User: The target is a transcriptional regulatory protein from Carnobacteriaceae, and the sequence may be just one domain of it: MVYHVLIVEDDPMVLSINRRYLEKIPGFIVSGTCGSFDEAIRLTSKHTYDLLLVDVNIQGKSGLDLIRALRKRDYPADLIMITAAGEQEAIRIGLQCGIVDYILKPFQFKRFEKSIEAFVQRQELLNSRKPITQKQLDQFRSLDKQPEEKDNDAIDKGLTPSTLTMIMACIDQQKGDFTVNDITSLANLSHVSVRKYLRYLEDKQVIEMRLEYGTVGRPTAFYRKK
The starting binder is a minibinder of 89 residues: MLEKIASDLLKILLRIQKYNDKYTKRLKNAIKILIIQIMVDGSSIEDIKELYRLMVQYLRKNRSKFPDSMDPIIQELIDIYKENFGDIQ

Backbone model:
């Protein structure tokens, strides 16, 4: 079975990455691309796609409006949202619309592949003629929770440019003060590793740290972008 | 070659963190994409050249919309492309 994908993205560089990543995965064809809400509406009115990759921001319009329009029409495609930092309202609304996954930019192939796997598993579960079991439903919900696994091994001997870049992307997703825990959750890195990179970024004047004292216990270190 | 490009891009990325206009924010993302493609995903030289070319196109199309102080940095990014990949369209 071959799945047909529409990519809705106005940034040619992000579009190129999404296409390349999808083409690495057997069973998928990029059947359409567009950079605007109006074109996406036109294409989905004339064509059937199995999956849409939708950027939250399309030429200053919300990709969420596209999702709402498609859901109003009961358009049968599944959706993966791709977003930049600071789009918490988009995340909330996307979850309410039953999207397959939510990917933050910039991302690497492994994260993209996991979203595609979630789509395939959803398709296989829902297209099965067998009754859906409680175990399958619980497994389905687990896939929606969060990426897990690995990459704690990515940081060994000092700082690497790739990891520094990923941590900077995670920091860009923060809307104010953040802690080491906020970054470890997003970057899937150890606390020790994240502290090294935050110290480096503080030394470079990219972020600043302050201590906040509670009534008991040790002070909490908070960071923010300068 | 590619490792040096990633190193140069990272240095520029650190220098432009203070800019928060929408054009520089998009540039920061493009630079991050290039570094990830070079260092994490192991993309071919041909793929990196094409991605960087798209960033150069964005820079040239929108050059007047960046803060004035960004102009030397924009030129630096274009020069890195020319030096490593040759002609620009």
């Amino acid at each position: 079975m071959v799945y047909h994908v529409l990519i809705v993205e106005d940034d040619p560089m992000v579009l190129s990455i999404n296409r390349r990543y999808l083409e690495k995965i057997p069973g998928f064809i990029v059947s359409g691309t567009c950079g605007s809400f109006d074109e996406a509406i036109r294409l989905t009115s004339k064509h059937t796609y199995d999956l849409l990759l939708v950027d939250v921001n399309i030429q200053g319009k919300s990709g969420l409006d596209l999702i709402r329009a498609l859901r109003k029409r009961d358009y049968p495609a599944d959706l993966i949202m791709i977003t930049a930092a600071g789009e918490q309202e988009a995340i909330r609304i996307g979850l309410q619309c039953g999207i397959v996954d939510y990917i933050l930019k910039p991302f690497q192939f492994k994260r993209f592949e996991k979203s595609i796997e979630a789509f395939v598993q959803r398709q296989e579960l829902l297209n099965s003629r067998k009754p859906i079991t409680q175990k399958q439903l619980d497994q389905f919900r687990s896939l929606d929770k969060q990426p897990e696994e690995k990459d704690n091994d990515a940081i060994d001997k000092g700082l690497t440019p790739s990891t520094l870049t990923m941590i900077m992307a995670c920091i860009d997703q923060q809307k104010g003060d953040f802690t080491v825990n906020d970054i470890t959750s997003l970057a899937n890195l150890s606390h020790v590793s994240v502290r090294k990179y935050l110290r480096y970024l503080e030394d470079k004047q990219v972020i600043e740290m302050r201590l906040e004292y509670g009534t008991v216990g040790r002070p909490t270190a908070f960071y923010r972008k300068k | 070659m590619l490792e040096k490009i990633a190193s140069d891009l990272l240095k520029i990325l650190l220098r432009i963190q203070k800019y928060n206009d929408k054009y520089t924010k998009r540039l920061k993302n493009a630079i991050k994409i290039l570094i990830i493609q070079i260092m994490v995903d192991g993309s071919s030289i041909e793929d990196i050249k094409e991605l960087y070319r798209l960033m150069v196109q964005y820079l040239r199309k929108n050059r007047s919309k960046f803060p004035d102080s960004m102009d030397p940095i924009i030129q630096e990014l274009i020069d890195i492309y020319k030096e490593n990949f040759g002609d620009i369209q």
Structures and outcomes alike are computed here, so any effect on binding is a model's forecast and not a measurement. First mutant: L34N, in the binder's second helix. Better, worse or tie?

Model: Much worse, by prediction. In the starting design, L34 rests against M13, a greasy residue in a helix of the target. With N34 the model no longer settles on a trustworthy placement, so there are no new contacts to read. A likely reason is polarity: asparagine's amide is a poor partner for methionine, while leucine suits it. The starting design remains the incumbent.

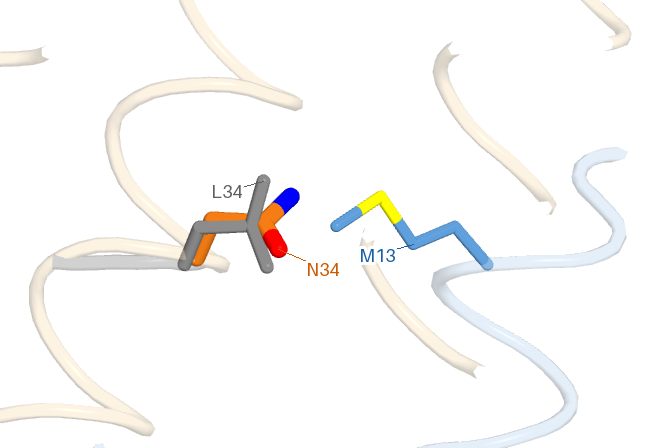
Close-up of L34N laid onto the earlier design's pose, with the old side chain in gray, the new one in orange and target residue M13 in blue. Throughout, dashed lines are the polar contacts of just the one model drawn; the text goes by what most predictions agree on, which may be fewer bonds.

User: What happens to binding of the target when the same position carries L34Y instead?

Model: Binding probably deteriorates, and by a lot. Tyrosine is largely aromatic, so it could in principle cover M13, yet the model again finds no placement it trusts. Size may be the trouble here, since tyrosine is much bulkier than leucine and also brings a hydroxyl. Taken with L34N, this suggests the spot wants a side chain that is both nonpolar and of moderate size. The incumbent is unchanged.

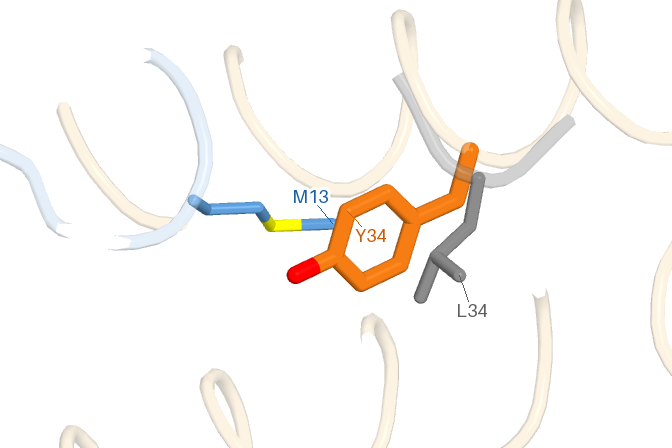
Close-up of L34Y laid onto the earlier design's pose, with target residue M13.

User: What does the double mutant R26E plus L34G do to the strength of the complex? Both changes are in helix 2.

Model: It is predicted to weaken it severely. In the incumbent, R26 forms a salt bridge with D11, in a loop of the target, and L34 covers M13. R26E would put a negative charge where a positive one had faced an aspartate, and L34G removes the side chain that met M13. Either loss could plausibly hurt, but the two changes came together and the model gives no dependable pose, so the damage can't be divided between them. The starting design is still the one to beat.

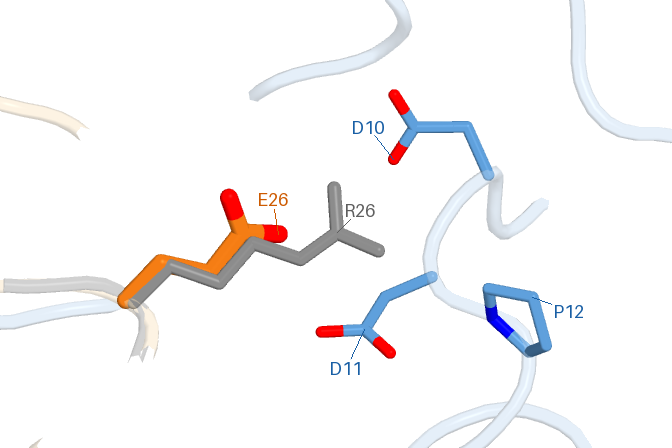
Close-up of R26E laid onto the earlier design's pose, with target residues D10, D11 and P12.

User: Does D41S, near the end of helix 2, make this binder stickier to the target?

Model: No, much less sticky, according to the prediction. D41 does several jobs in the incumbent: its side chain hydrogen-bonds to Y21 and to the backbone of F109, and it also lies against Y21 and Q108. Serine can still hydrogen-bond, but it is shorter and carries no charge, which may leave it unable to do the same work. The model does not place this mutant with confidence, so what S41 would touch is unknown. The incumbent stays.

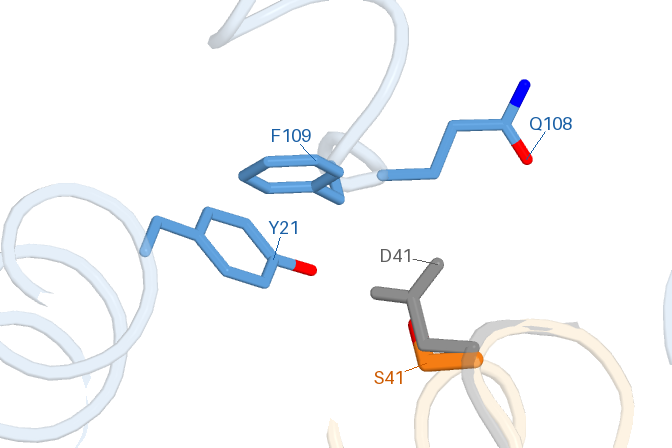
Close-up of D41S laid onto the earlier design's pose, with target residues Y21, Q108 and F109.

User: Does the L14I mutant, changed in helix 1, bind the target less well than the incumbent?

Model: No, it is expected to bind about as well. L14 touches M168 and Y200 on the target; I14 keeps Y200, gives up M168 and picks up K204. Leucine and isoleucine are equally greasy and nearly the same size, so an even trade is a reasonable reading. A tie does not displace the incumbent, and L14 is kept.

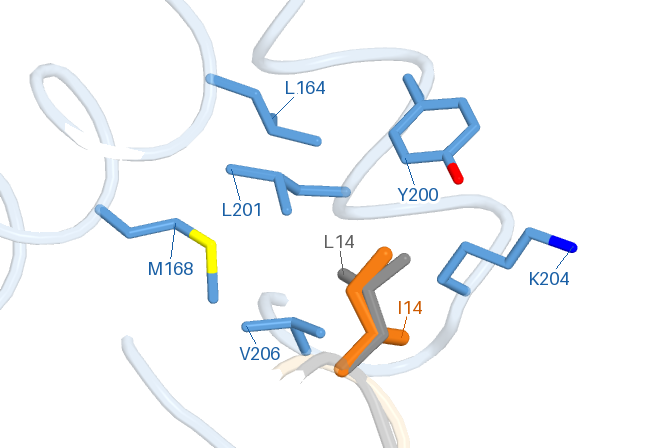
Close-up of L14I, with target residues L164, M168, Y200, L201, K204 and V206.

User: We are deciding which designs to keep. Should the mutant carrying A6M in helix 1 and I33F in helix 2 bind the target worse than the incumbent?

Model: No, it should bind better, so the model favors keeping it. A6 had no steady contact, and M6 only grazes Y200 and K204. At position 33, isoleucine met M13 and I17; phenylalanine leaves M13, keeps I17 and reaches V14, K105, P106 and F107. The whole pose also shifts: E3 gains a salt bridge with K204, S7 a hydrogen bond to the backbone of K204, and L10 a contact with M168, while L10 loses P161 and Q17 loses M168 and V206. The larger aromatic ring probably helps cover this surface, but the changes arrived as a pair, so neither earns the credit alone. This double mutant is the new incumbent.

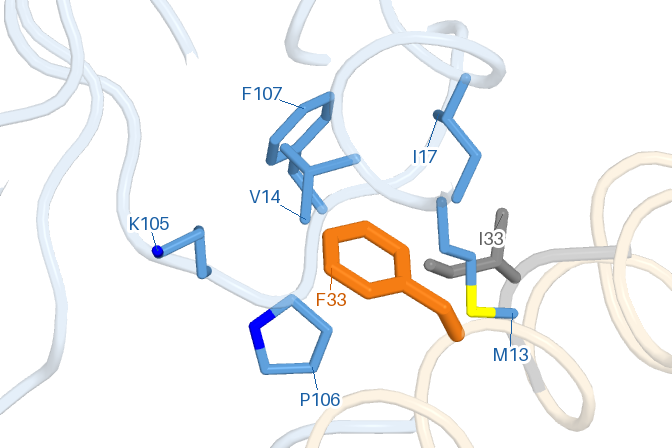
Close-up of I33F, with target residues M13, V14, I17, K105, P106 and F107.

User: With A6M and I33F carried forward, tag L51E, in helix 3: better, worse or tie?

Model: Much worse, as predicted. L51 sits against M13 and I17, two nonpolar residues on a target helix. Glutamate brings a negative charge to that greasy patch, which is the likely problem, and the model no longer offers a reliable pose. L51 stays, and so does the incumbent.

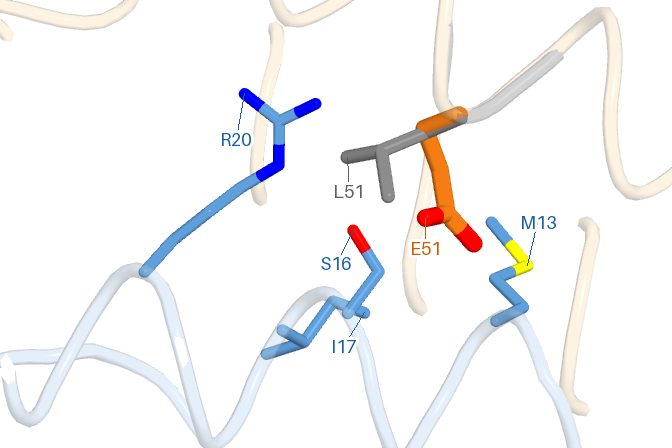
Close-up of L51E laid onto the earlier design's pose, with target residues M13, S16, I17 and R20.

User: What happens to binding when the binder carries L13E, in helix 1?

Model: Binding probably stays level. That is surprising from the contacts alone: L13 touches M168, E13 has no lasting contact with the target, and two neighbors lose something as well, L10 its contact with K204 and M39 its contact with L164. Nothing visible makes up for this, so the contacts don't explain the tie. What it does suggest is that the model leans little on L13. The incumbent is unchanged.

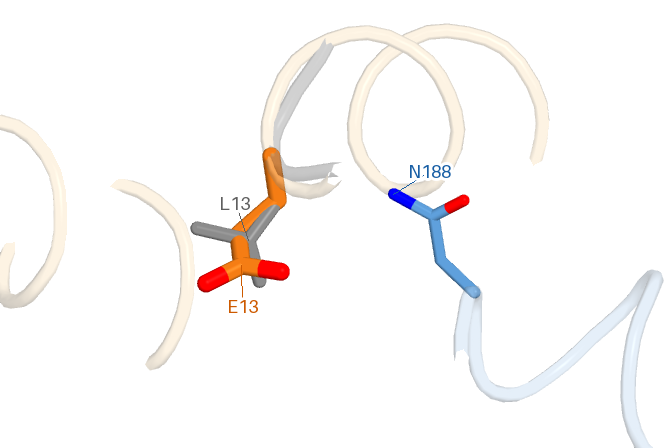
Close-up of L13E with the old binder laid onto the new pose, and target residue N188.

User: What does D41G do to the strength of the complex?

Model: It weakens it greatly, in the model's estimate. The incumbent's D41 hydrogen-bonds to Y21 and to the backbone of F109, and packs against both residues. Glycine has no side chain to do any of this, and G41 ends up with no steady contact. Over in helix 3, L54 also loses its contact with M13. Together with D41S, this points to the aspartate side chain itself as the thing that matters. The incumbent holds.

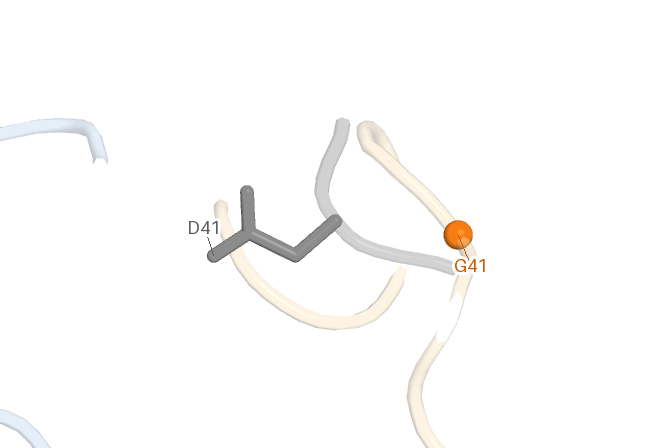
Close-up of D41G with the old binder laid onto the new pose; no target residue is close enough to be drawn.

User: Does V40A, right beside D41, make the binder stickier?

Model: No, less sticky, by prediction, though the drop is smaller than for D41G. V40 packs against Q108 and P161, and A40 holds on to neither. The neighbor suffers too: D41 loses its hydrogen bonds to Y21 and to the backbone of F109, along with its packing on Y21. Alanine is smaller than valine, so a plausible reading is that it fills the space too poorly to keep this end of the helix in place. V40 is kept.

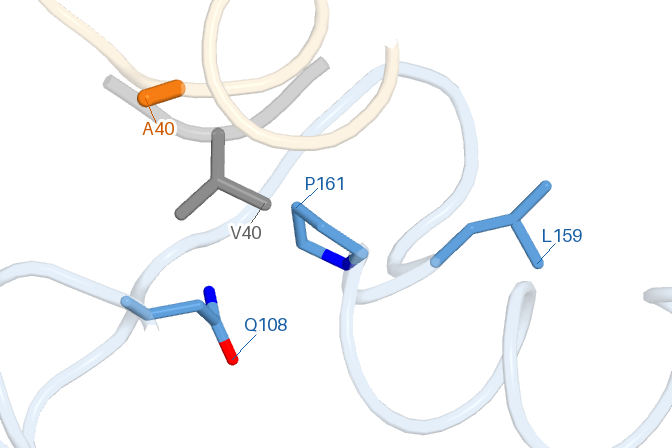
Close-up of V40A, with target residues Q108, L159 and P161.

User: Does the Q17F mutant, changed in helix 1, bind the target less well than the incumbent?

Model: No, it is predicted to bind better. Q17 touches only D172 in the incumbent. F17 keeps that contact and adds M168 and A169, both nonpolar residues on the same target helix. Swapping a polar side chain for a large aromatic one probably buries more greasy surface here. In helix 3, the backbone of D47 also gains a hydrogen bond to R20. Q17F joins A6M and I33F in the new incumbent.

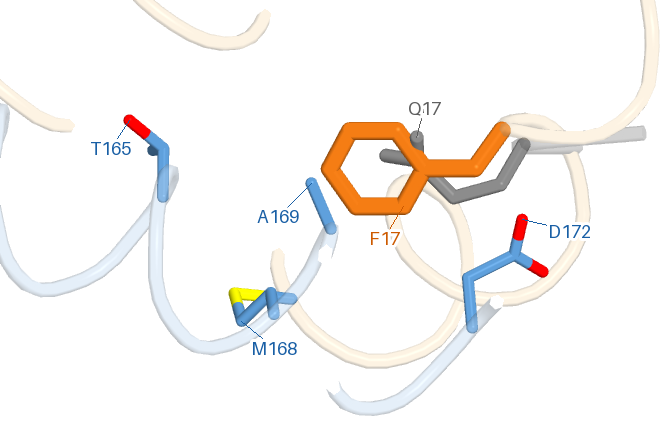
Close-up of Q17F, with target residues T165, M168, A169 and D172.

User: If we are choosing designs to keep, should D41P bind the target worse than this incumbent?

Model: Yes, worse than the incumbent, the model expects. D41 again hydrogen-bonds to Y21 and to the backbone of F109, and P41 makes no lasting contact at all. I36, further back in helix 2, loses F107. Proline's side chain has no polar group to replace the aspartate's hydrogen bonds, and proline also tends to disturb helices; either could contribute. D41 stays, now having outperformed serine, glycine and proline.

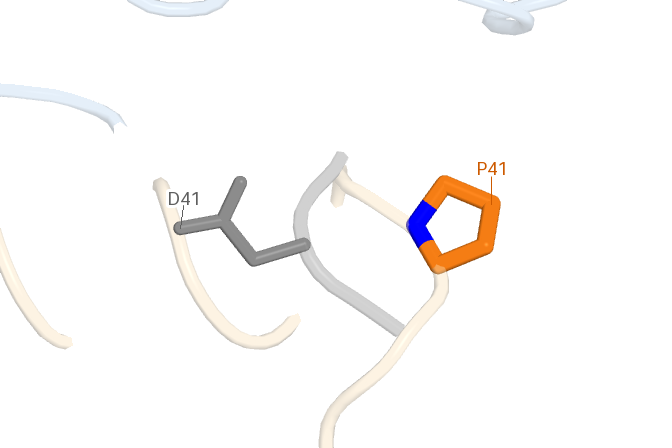
Close-up of D41P with the old binder laid onto the new pose; no target residue is close enough to be drawn.

User: Tag N29T, in helix 2: better, worse or tie?

Model: Better, by prediction. N29 only skims K105 and P106, in a loop of the target, whereas T29 packs against both. Threonine is less polar than asparagine and has a methyl group, which probably suits the proline and the carbon chain of the lysine. No other contact changes stand out. N29T is carried forward in the new incumbent.

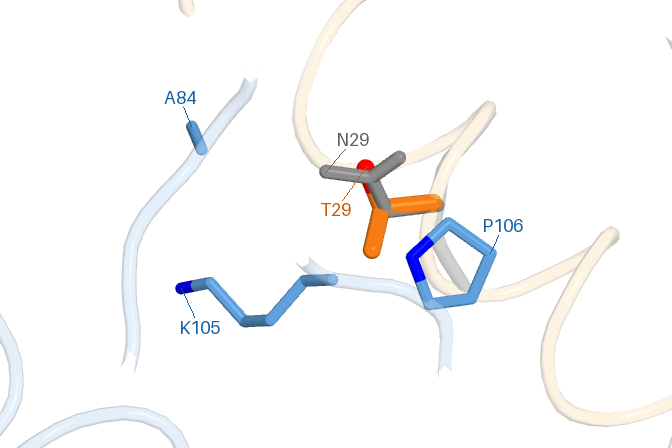
Close-up of N29T, with target residues A84, K105 and P106.

User: What happens to binding when the binder carries M39E, also in helix 2?

Model: Binding probably stays level, with one set of contacts exchanged for another. M39 packs against L159, T160, P161 and L164. E39 keeps only P161 but hydrogen-bonds to S162, both to its side chain and to its backbone. Elsewhere, M6 and L10 gain P161 and L10 gains L164, while E3 loses its salt bridge with K204 and S7 loses its hydrogen bond and packing there. The gains and losses may roughly cancel. The incumbent keeps M39.

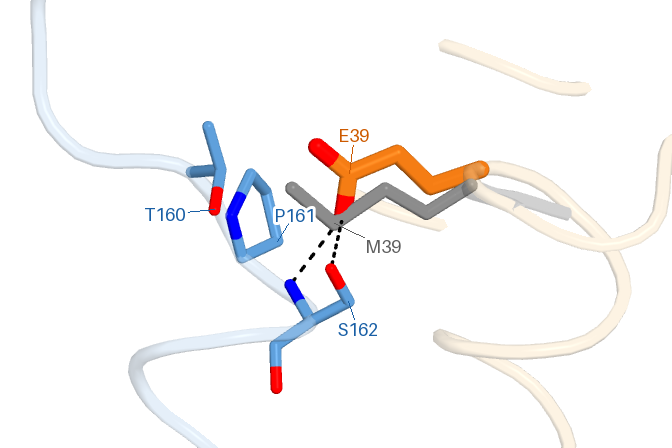
Close-up of M39E with the old binder laid onto the new pose, and target residues T160, P161 and S162.

User: What does N20D, in the loop after helix 1, do to the strength of the complex?

Model: Nothing notable, the model predicts. Neither N20 nor D20 has a steady contact with the target, so adding a negative charge there probably has little to act on. The incumbent is unchanged.

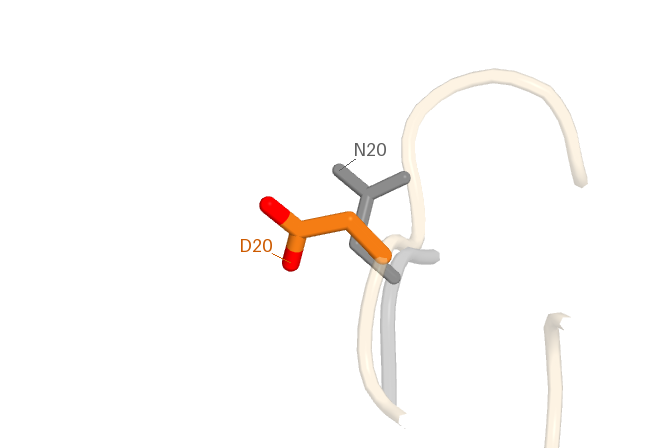
Close-up of N20D; no target residue is close enough to be drawn.

User: Does F33M make the binder stickier?

Model: No, less sticky, as modelled. F33 packs against I17, K105, P106 and F107; M33 keeps all but K105, and A30 loses its contact with M13. There are gains, with R26 forming a salt bridge to D10 and Q37 packing on I17, but they don't rescue the prediction. Methionine is greasy yet lacks the aromatic ring, which may be what counts at this spot. F33 stays.

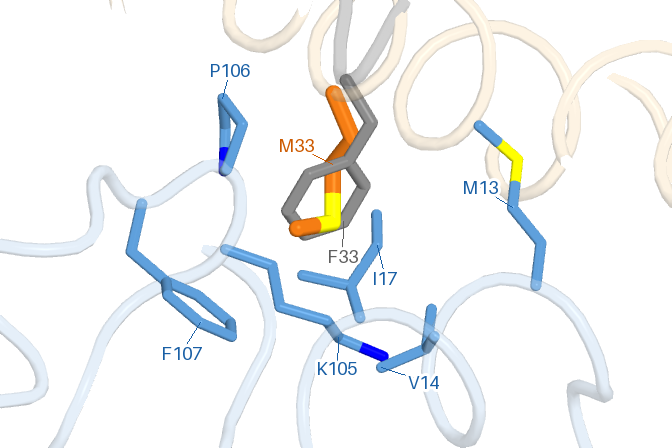
Close-up of F33M, with target residues M13, V14, I17, K105, P106 and F107.

User: Which design does that leave as the overall best?

Model: The one carrying A6M, Q17F, N29T and I33F, which is predicted to bind far better than the starting design, with a confidently modelled interface: MLEKIMSDLLKILLRIFKYNDKYTKRLKTAIKFLIIQIMVDGSSIEDIKELYRLMVQYLRKNRSKFPDSMDPIIQELIDIYKENFGDIQ

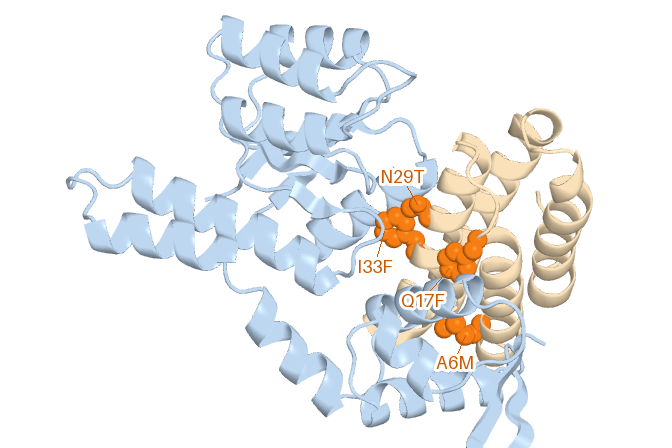
The whole final complex, with the target in pale blue, the binder in pale orange and the side chains that differ from the start as orange spheres.

User: So what does this target want from a binder?

Model: The predictions favor a greasy core with a few well-placed polar contacts. Against M13 and I17, they favor leucine at 34 and 51: asparagine and tyrosine fail at 34, and glutamate fails at 51. Position 33 does better with phenylalanine than methionine, next to I17 and the K105 to F107 loop. The original gain from I33F came together with A6M, so the share of each stays open.

Position 41 calls for aspartate, to hydrogen-bond with Y21 and the backbone of F109; serine, glycine and proline all lose out. Beside it, valine at 40 is favored over the smaller alanine. Phenylalanine at 17 suits M168 and A169, and threonine at 29 suits K105 and P106.

Charge pairs complete the picture: R26 with D11, D47 with R20 and E3 with K204. None was tested alone. Reversing R26 went badly, but only alongside L34G, and M39E tied despite losing the E3 pair.

Positions 13, 14, 20 and 39 look more forgiving, at least to the single change tried at each. What to avoid is polarity or charge against M13 and I17, excess bulk at 34, and any replacement of D41 that gives up its hydrogen bonds.